The starting design was a 66-residue minibinder with two helices lying against helices of its target, A-type ATP synthase subunit E from the TACK group.

Target sequence: MDKLGDVEKLVKTIIEGAQQEAEKVISKAREKADELVRKAVAEARRKAEAEAEAIVKTAKDEALRRRRSDVAKARMDSMRMVLDVKEKLIESVAEEAKKKMLEMAGSEEYKASLKAMIEEAIRVLGGGVIELVLNERDVKLGIDLHSIAKKLSNELGRKVELKLSSEPGRFLGGVVARSLEAGIEVDYTVEGILERKWKELRVKVAKQLFGE

Starting binder: MIKFVIYIIIYKELRDKFLEALESLANSKSGEGFLFRIMLEVLKKYFKEIDKILEKILKEIEKKEE

Backbone model:
Amino acid sequence: MDKLGDVEKLVKTIIEGAQQEAEKVISKAREKADELVRKAVAEARRKAEAEAEAIVKTAKDEALRRRRSDVAKARMDSMRMVLDVKEKLIESVAEEAKKKMLEMAGSEEYKASLKAMIEEAIRVLGGGVIELVLNERDVKLGIDLHSIAKKLSNELGRKVELKLSSEPGRFLGGVVARSLEAGIEVDYTVEGILERKWKELRVKVAKQLFGE
Amino acid sequence: MIKFVIYIIIYKELRDKFLEALESLANSKSGEGFLFRIMLEVLKKYFKEIDKILEKILKEIEKKEE
Repeated sequence: MDKLGDVEKLVKTIIEGAQQEAEKVISKAREKADELVRKAVAEARRKAEAEAEAIVKTAKDEALRRRRSDVAKARMDSMRMVLDVKEKLIESVAEEAKKKMLEMAGSEEYKASLKAMIEEAIRVLGGGVIELVLNERDVKLGIDLHSIAKKLSNELGRKVELKLSSEPGRFLGGVVARSLEAGIEVDYTVEGILERKWKELRVKVAKQLFGE
Repeated sequence: MIKFVIYIIIYKELRDKFLEALESLANSKSGEGFLFRIMLEVLKKYFKEIDKILEKILKEIEKKEE
């Protein structure tokens, strides 16, 4: 009787131990499975968030590129329109300035300006024997060429000899000066000055607009 | 609308730079200064008229956008 009860108790103890060990294995397998699921969900969430961020970033970058392209095109179109208006304005300003210069051609201010242009032409040529061409109107202004020649001879440290051309020039005003020794000519006519200075201004303005 | 606003901004920059350069030439002691003073007077008159026209057009555009 007591030996049988002891055997049943031992068998029950062995079975309960096996059940506890099985429960441990199942519990650890569930715990590991739960961790794998949690890691997989976290990975999927990270991946989905990264993909969503990439989609938003791409759309934002494309929208910014498109806006930059649109603004750049509008700026180029507007600059071309401004340059077209500028060309017409230059022509109108030049024509009106020529008319106003002709109205002032008899003035003391013009006479002083013409004298200064002659002097500058002599400086550029460096002295020597210089032929001056004036238009028919300006020959009659009585510019004192001897006084100019003396002044510039002292200034340059070299003799200046001025000869007035026998054939008057066909320009609105100013002077053409020729160094007979060097065969060099300078054009200080109204027309020449306007054309050169407008070209210079166009280049300077273009550099400022294009940043060069 | 954007083109017109950009056009005005570029025009004003161009106007100011052109006047500055021409004023420098007009104030020079060279014999050319006389000619550039005449050109400056004419150019200022033209810019003044252009500025008035642009302001009127801009006001009309703003009224239509309301």

The binder's first helix reached from the target's Ala74–Val82 stretch to Trp198–Leu209. Its second covered the target's Leu89–Ser113 region and Ile193–Lys197. The interface was mostly hydrophobic, with salt bridges such as binder Lys3 to target Asp77. All structures and binding outcomes here were computed, not measured.

## Step 1: positions 6 and 34

With methionine in place of Ile6 and asparagine in place of Phe34, the binder ranked lower. Ile6 had touched the target's Ala74 and Arg75, and Phe34 its Met104, Glu109, Tyr110 and Ser113. The mutant could not be placed reliably. Losing the ring was a plausible cause, though the mutations were not separated.

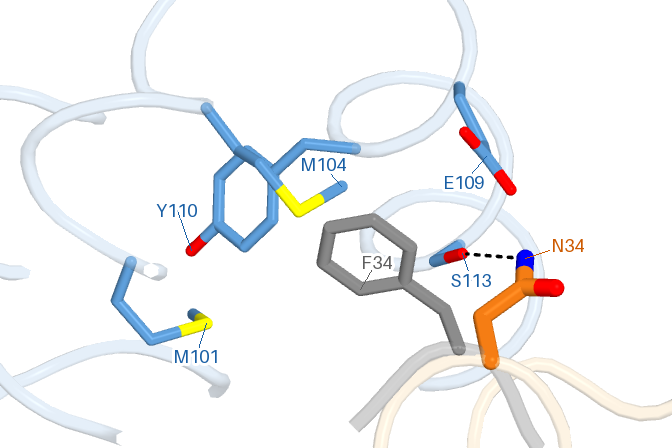
Asparagine in place of Phe34 near target Met104, Tyr110 and Ser113, with the old side chain gray, the new one orange and target residues blue. The close-ups each come from a single predicted structure, whose polar contacts are dashed; the discussion ignores those that don't recur across predictions.

## Step 2: positions 18 and 25

Leucine in place of Phe18, plus tryptophan in place of Leu25, ranked higher and became the running best. Leu18 kept the target's Leu201 but gave up Trp198 and Val205. Where Leu25 had found no stable partner, Trp25 reached the target's Lys197, Glu200 and Leu201. That added surface may have outweighed the loss.

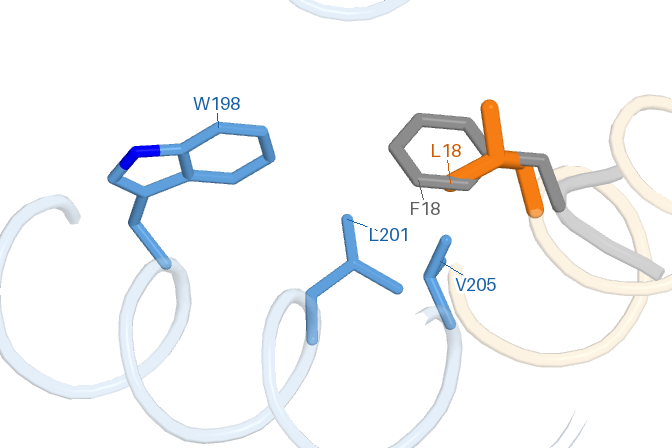
Leucine in place of Phe18, with target Trp198, Leu201 and Val205.

## Step 3: positions 25, 31 and 38

Glutamine in place of Trp25, phenylalanine in place of Gly31 and threonine in place of Ile38 had a negative predicted effect. Gln25 traded broad packing for a hydrogen bond to the target's Lys197. Phe31 contacted a target patch including Tyr110 and Met117, but lost glycine's backbone hydrogen bond to Ser113. Thr38 left the target's Ala97–Met104 stretch for Val93 and Glu96. The whole binder shifted, perhaps to accommodate the new ring.

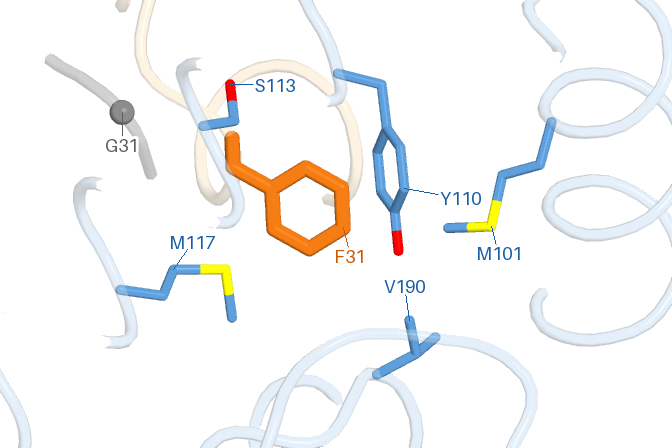
Phenylalanine in place of Gly31 near target Tyr110, Ser113 and Met117, with the old binder overlaid on the new pose.

## Step 4: positions 2 and 7

Alanine in place of Ile2 and proline in place of Tyr7 left the rank about level. Neither residue at position 2 engaged the target consistently. Pro7 touched the target's Ser78 instead of Met81 and Val82. Proline usually strains a helix, and the contacts did not explain this tolerance. The pair was not kept.

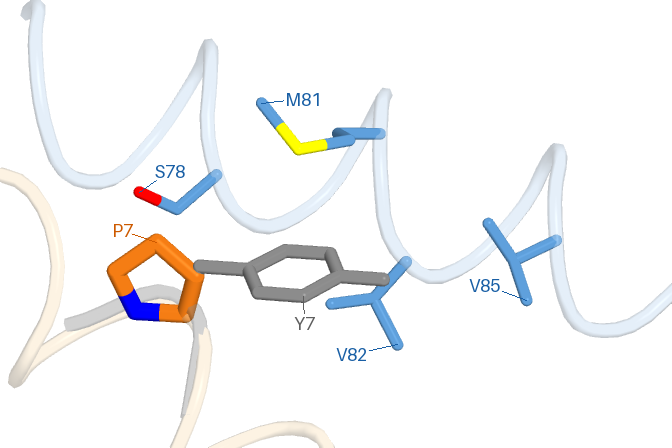
Proline in place of Tyr7, with target Ser78, Met81 and Val82.

## Step 5: position 34

Serine in place of Phe34 ranked far lower. No dependable binding arrangement emerged. A small polar side chain presumably could not replace the ring lying against the target's Met104 and Tyr110, and here no other mutation shared the blame.

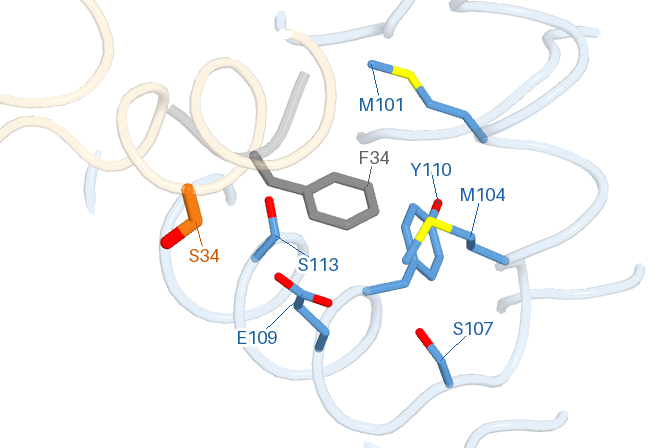
Serine in place of Phe34, with target Met104, Glu109, Tyr110 and Ser113.

## Step 6: positions 36, 37 and 46

For tyrosine in place of Phe36, glutamate in place of Arg37 and phenylalanine in place of Tyr46, the predicted effect was strongly negative. The complex was too uncertain to read, but each mutation carried a chemical risk. Tyr36 added a hydroxyl near the target's Ile193, Glu37 reversed the charge that had paired with its Glu109, and Phe46 lacked the hydroxyl for hydrogen bonding to its Glu96.

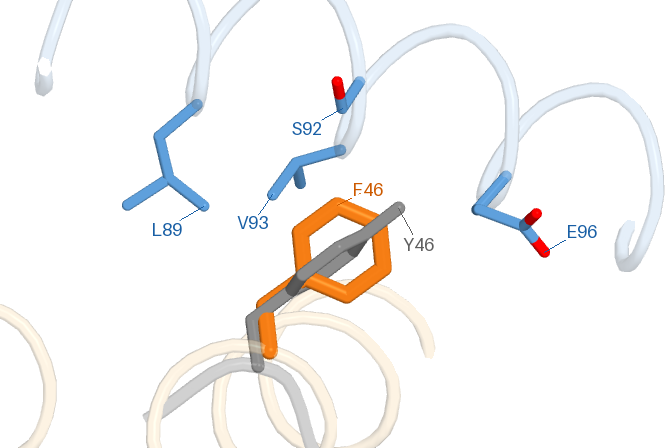
Phenylalanine in place of Tyr46, with target Leu89, Ser92, Val93 and Glu96.

## Step 7: positions 7 and 25

Methionine in place of Tyr7 with tyrosine in place of Trp25 ranked about the same, so the running best stood. Met7 preserved packing on the target's Met81 and Val82. Tyr25 lost the target's Leu201 but still lay against Lys197 and hydrogen-bonded to Glu200, which may have compensated.

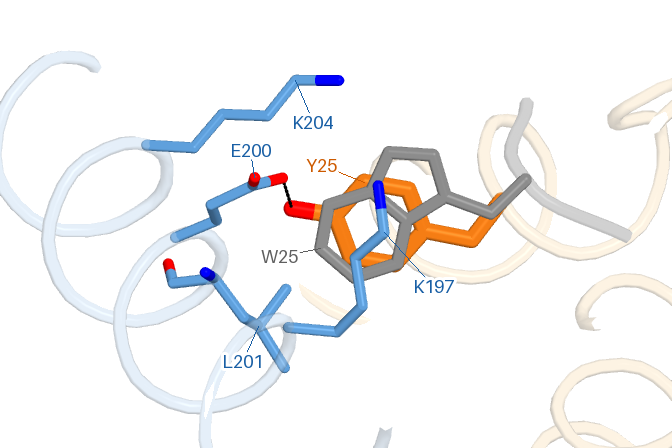
Tyrosine in place of Trp25, with target Lys197, Glu200 and Leu201.

## Step 8: position 22

Phenylalanine in place of Leu22 ranked higher and was carried forward. Leucine had made no lasting contact, whereas the ring reached the target's Ile90 and Trp198, apparently filling a hydrophobic gap. Binder Phe36 and Met39 also picked up target Leu194 and Ala94, respectively, although the salt bridge from binder Glu41 to target Lys100 disappeared.

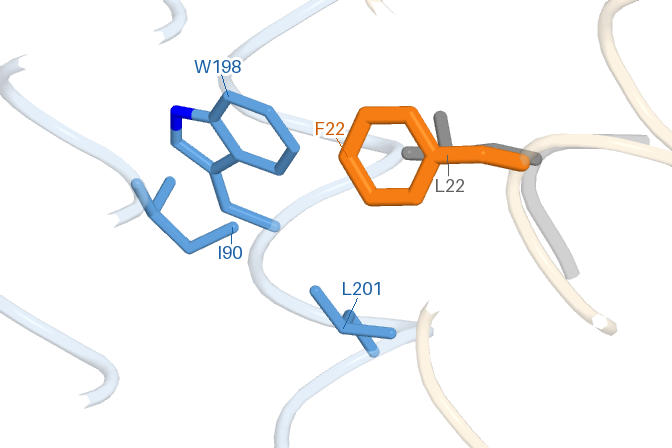
Phenylalanine in place of Leu22, with target Ile90, Trp198 and Leu201.

## Step 9: positions 6 and 46

The predicted effect of phenylalanine in place of Ile6 and lysine in place of Tyr46 was positive, and both joined the running best. Phe6 added the target's Val71 to Ala74 and Arg75. Lys46 still rested on the target's Leu89, hydrogen-bonded to Ser92 and took over the Glu96 salt bridge from binder Lys45. Lysine's nonpolar stem and charged tip seemed suited to this mixed surface, though either mutation could have driven the gain.

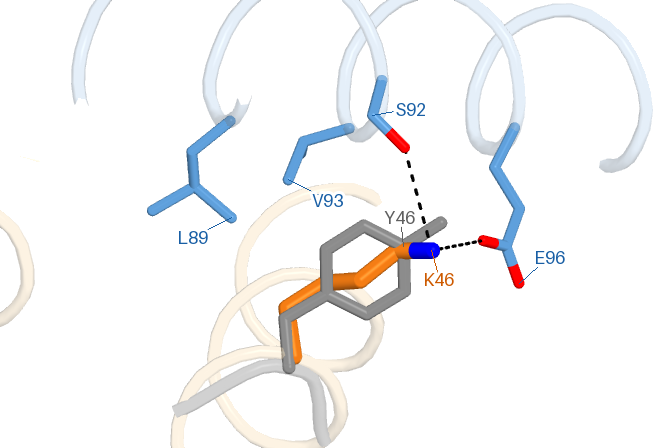
Lysine in place of Tyr46, with target Leu89, Ser92 and Glu96.

## Step 10: positions 10, 13 and 43

A variant with methionine in place of Ile10, lysine in place of Glu13 and phenylalanine in place of Leu43 ranked much lower. On the target, Met10 exchanged Ser78 for Arg75, Lys13 settled against Gln208, and Phe43 added Trp198 to Leu89 and Val93. However, binder Phe22, Phe36 and Met39 lost their step 8 contacts with target Ile90, Leu194 and Ala94. The bulkier Phe43 may have crowded that core.

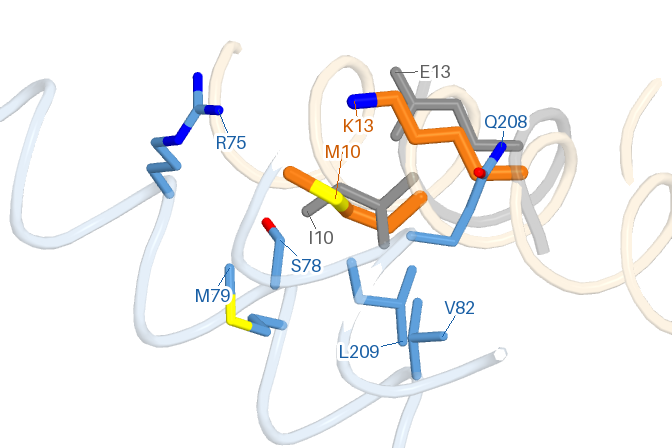
Methionine in place of Ile10 and lysine in place of Glu13, with target Arg75, Met79, Val82 and Gln208.

## Step 11: positions 3 and 36

Serine in place of Lys3 together with glycine in place of Phe36 had a large negative predicted effect. Ser3 kept the backbone hydrogen bond to the target's Ser78 but lost the Asp77 salt bridge. Gly36 gave up packing on the target's Ile193, Leu194 and Lys197, and glycine also tends to weaken helices. Either loss could have mattered.

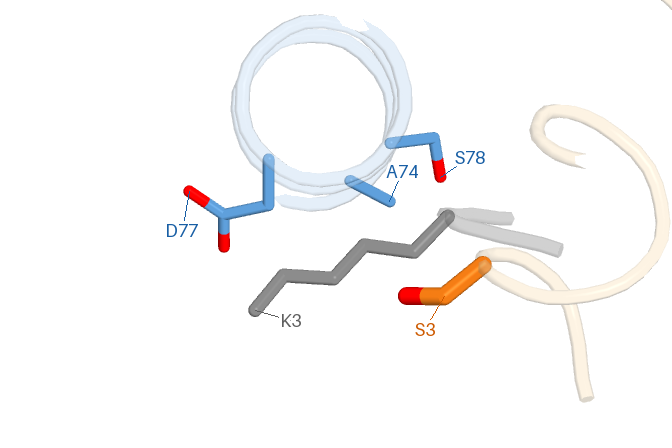
Serine in place of Lys3, with target Ala74, Asp77 and Ser78.

## Step 12: position 13

With arginine in place of Glu13, the predicted effect was roughly neutral, and the mutation was dropped. Glutamate had only grazed the target's Gln208 and Leu209. Arginine came near the target's similarly charged Arg75 without evident cost, suggesting that this peripheral position mattered little.

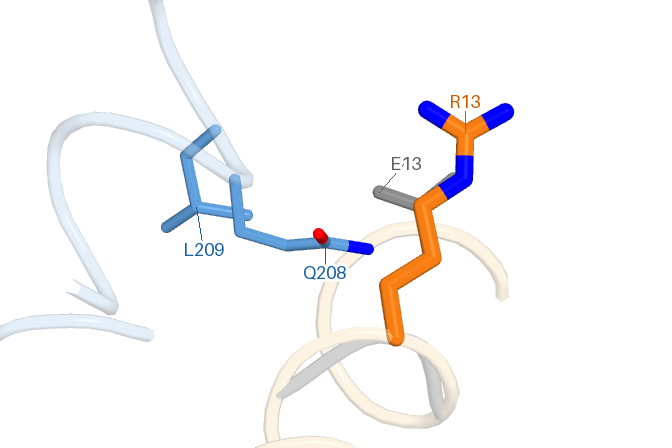
Arginine in place of Glu13, with target Gln208 and Leu209.

## Step 13: position 7

Phenylalanine in place of Tyr7 ranked higher, giving a new running best. The ring kept the target's Met81 and Val82 and added Val85. Without the hydroxyl, it probably fitted this nonpolar patch more fully. Neither proline nor methionine had gained that extra contact.

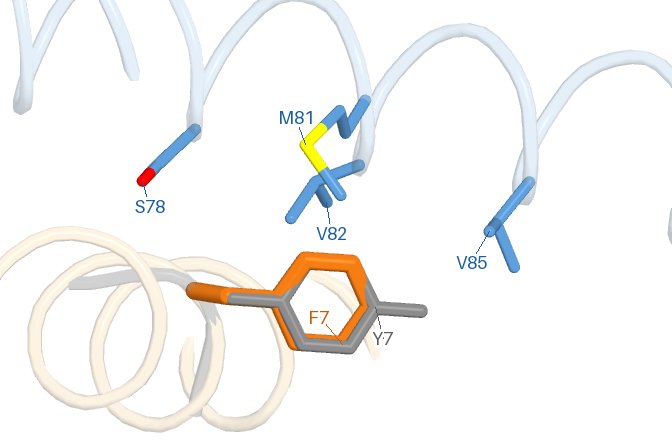
Phenylalanine in place of Tyr7, with target Met81, Val82 and Val85.

## Step 14: position 25

Restoring leucine in place of Trp25 ranked far lower. Leucine touched the target's Lys197 and Leu201 but missed Glu200, and binder Phe22 slipped off target Ile90. Given the tolerance for tyrosine in step 7, this site seemed to favor a broad ring with a hydrogen-bond donor.

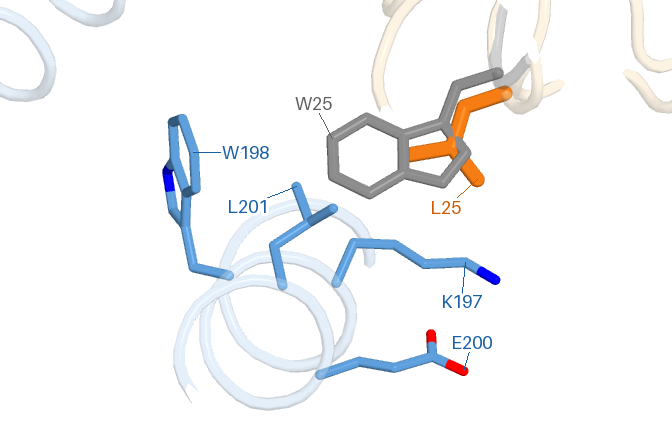
Leucine in place of Trp25, with target Lys197, Glu200 and Leu201.

## Step 15: position 34

The predicted effect of alanine in place of Phe34 was strongly negative. Alanine merely brushed the target's Glu109 and Ser113 and lost Met104 and Tyr110. Since it is nonpolar and helix-friendly, missing bulk was the likeliest problem, consistent with the serine and asparagine variants.

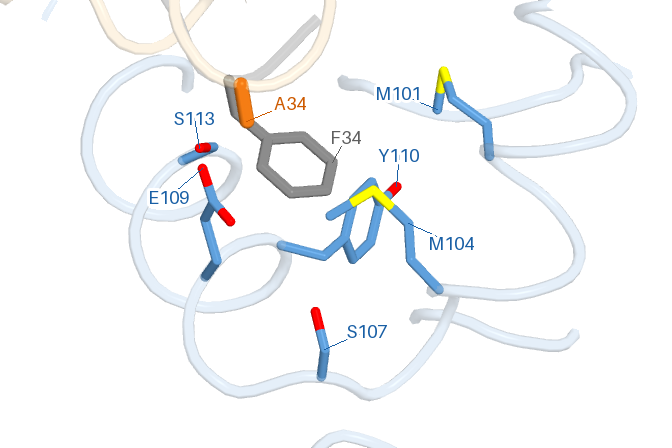
Alanine in place of Phe34, with target Met104, Glu109, Tyr110 and Ser113.

## Step 16: positions 17, 21 and 47

Alanine in place of Lys17, leucine in place of Ala21 and leucine in place of Phe47 ranked higher, and all were kept. Ala17 retained the target's Gln208 and added Lys204. Leu21 turned a glancing contact into packing on the target's Glu200, Leu201 and Lys204, while Leu47 loosened its hold on Leu89. Binder Glu20 also formed a salt bridge with target Lys204, perhaps helped by the removal of a nearby positive charge. No mutation could be credited alone.

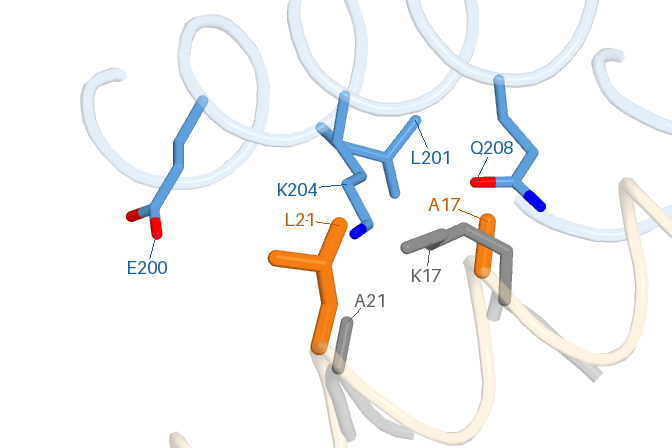
Leucine in place of Ala21 and alanine in place of Lys17, with target Glu200, Leu201, Lys204 and Gln208.

## The resulting design

The step 16 design was the overall best, ranking far higher than the start with a confidently predicted interface. Its new residues were Phe6, Phe7, Ala17, Leu18, Leu21, Phe22, Trp25, Lys46 and Leu47.

Final binder: MIKFVFFIIIYKELRDALLELFESWANSKSGEGFLFRIMLEVLKKKLKEIDKILEKILKEIEKKEE

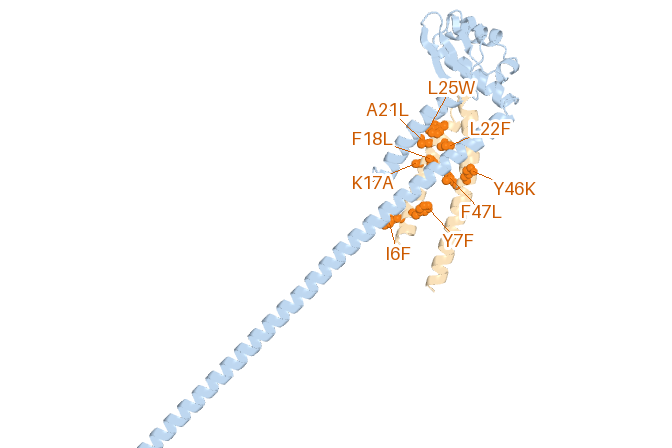
The final complex, with the target pale blue, the binder pale orange and side chains that differ from the start as orange spheres.

The predictions favored aromatic binder side chains at well-defined sites: Phe34 against the target's Met104 and Tyr110, Phe22 against Ile90 and Trp198, Phe7 against Met81, Val82 and Val85, and Trp25 across Lys197, Glu200 and Leu201. Each was supported by a single-mutation comparison.

Combined mutations gave weaker support for hydrophobic bulk at binder positions 6, 21 and 36, and for lysines at 3 and 46 facing the target's Asp77 and Glu96. The changes to avoid most clearly were small side chains at binder position 34 and leucine at 25. Extra bulk at 31 or 43 and a negative charge at 37 were also suspect, though none was tested alone.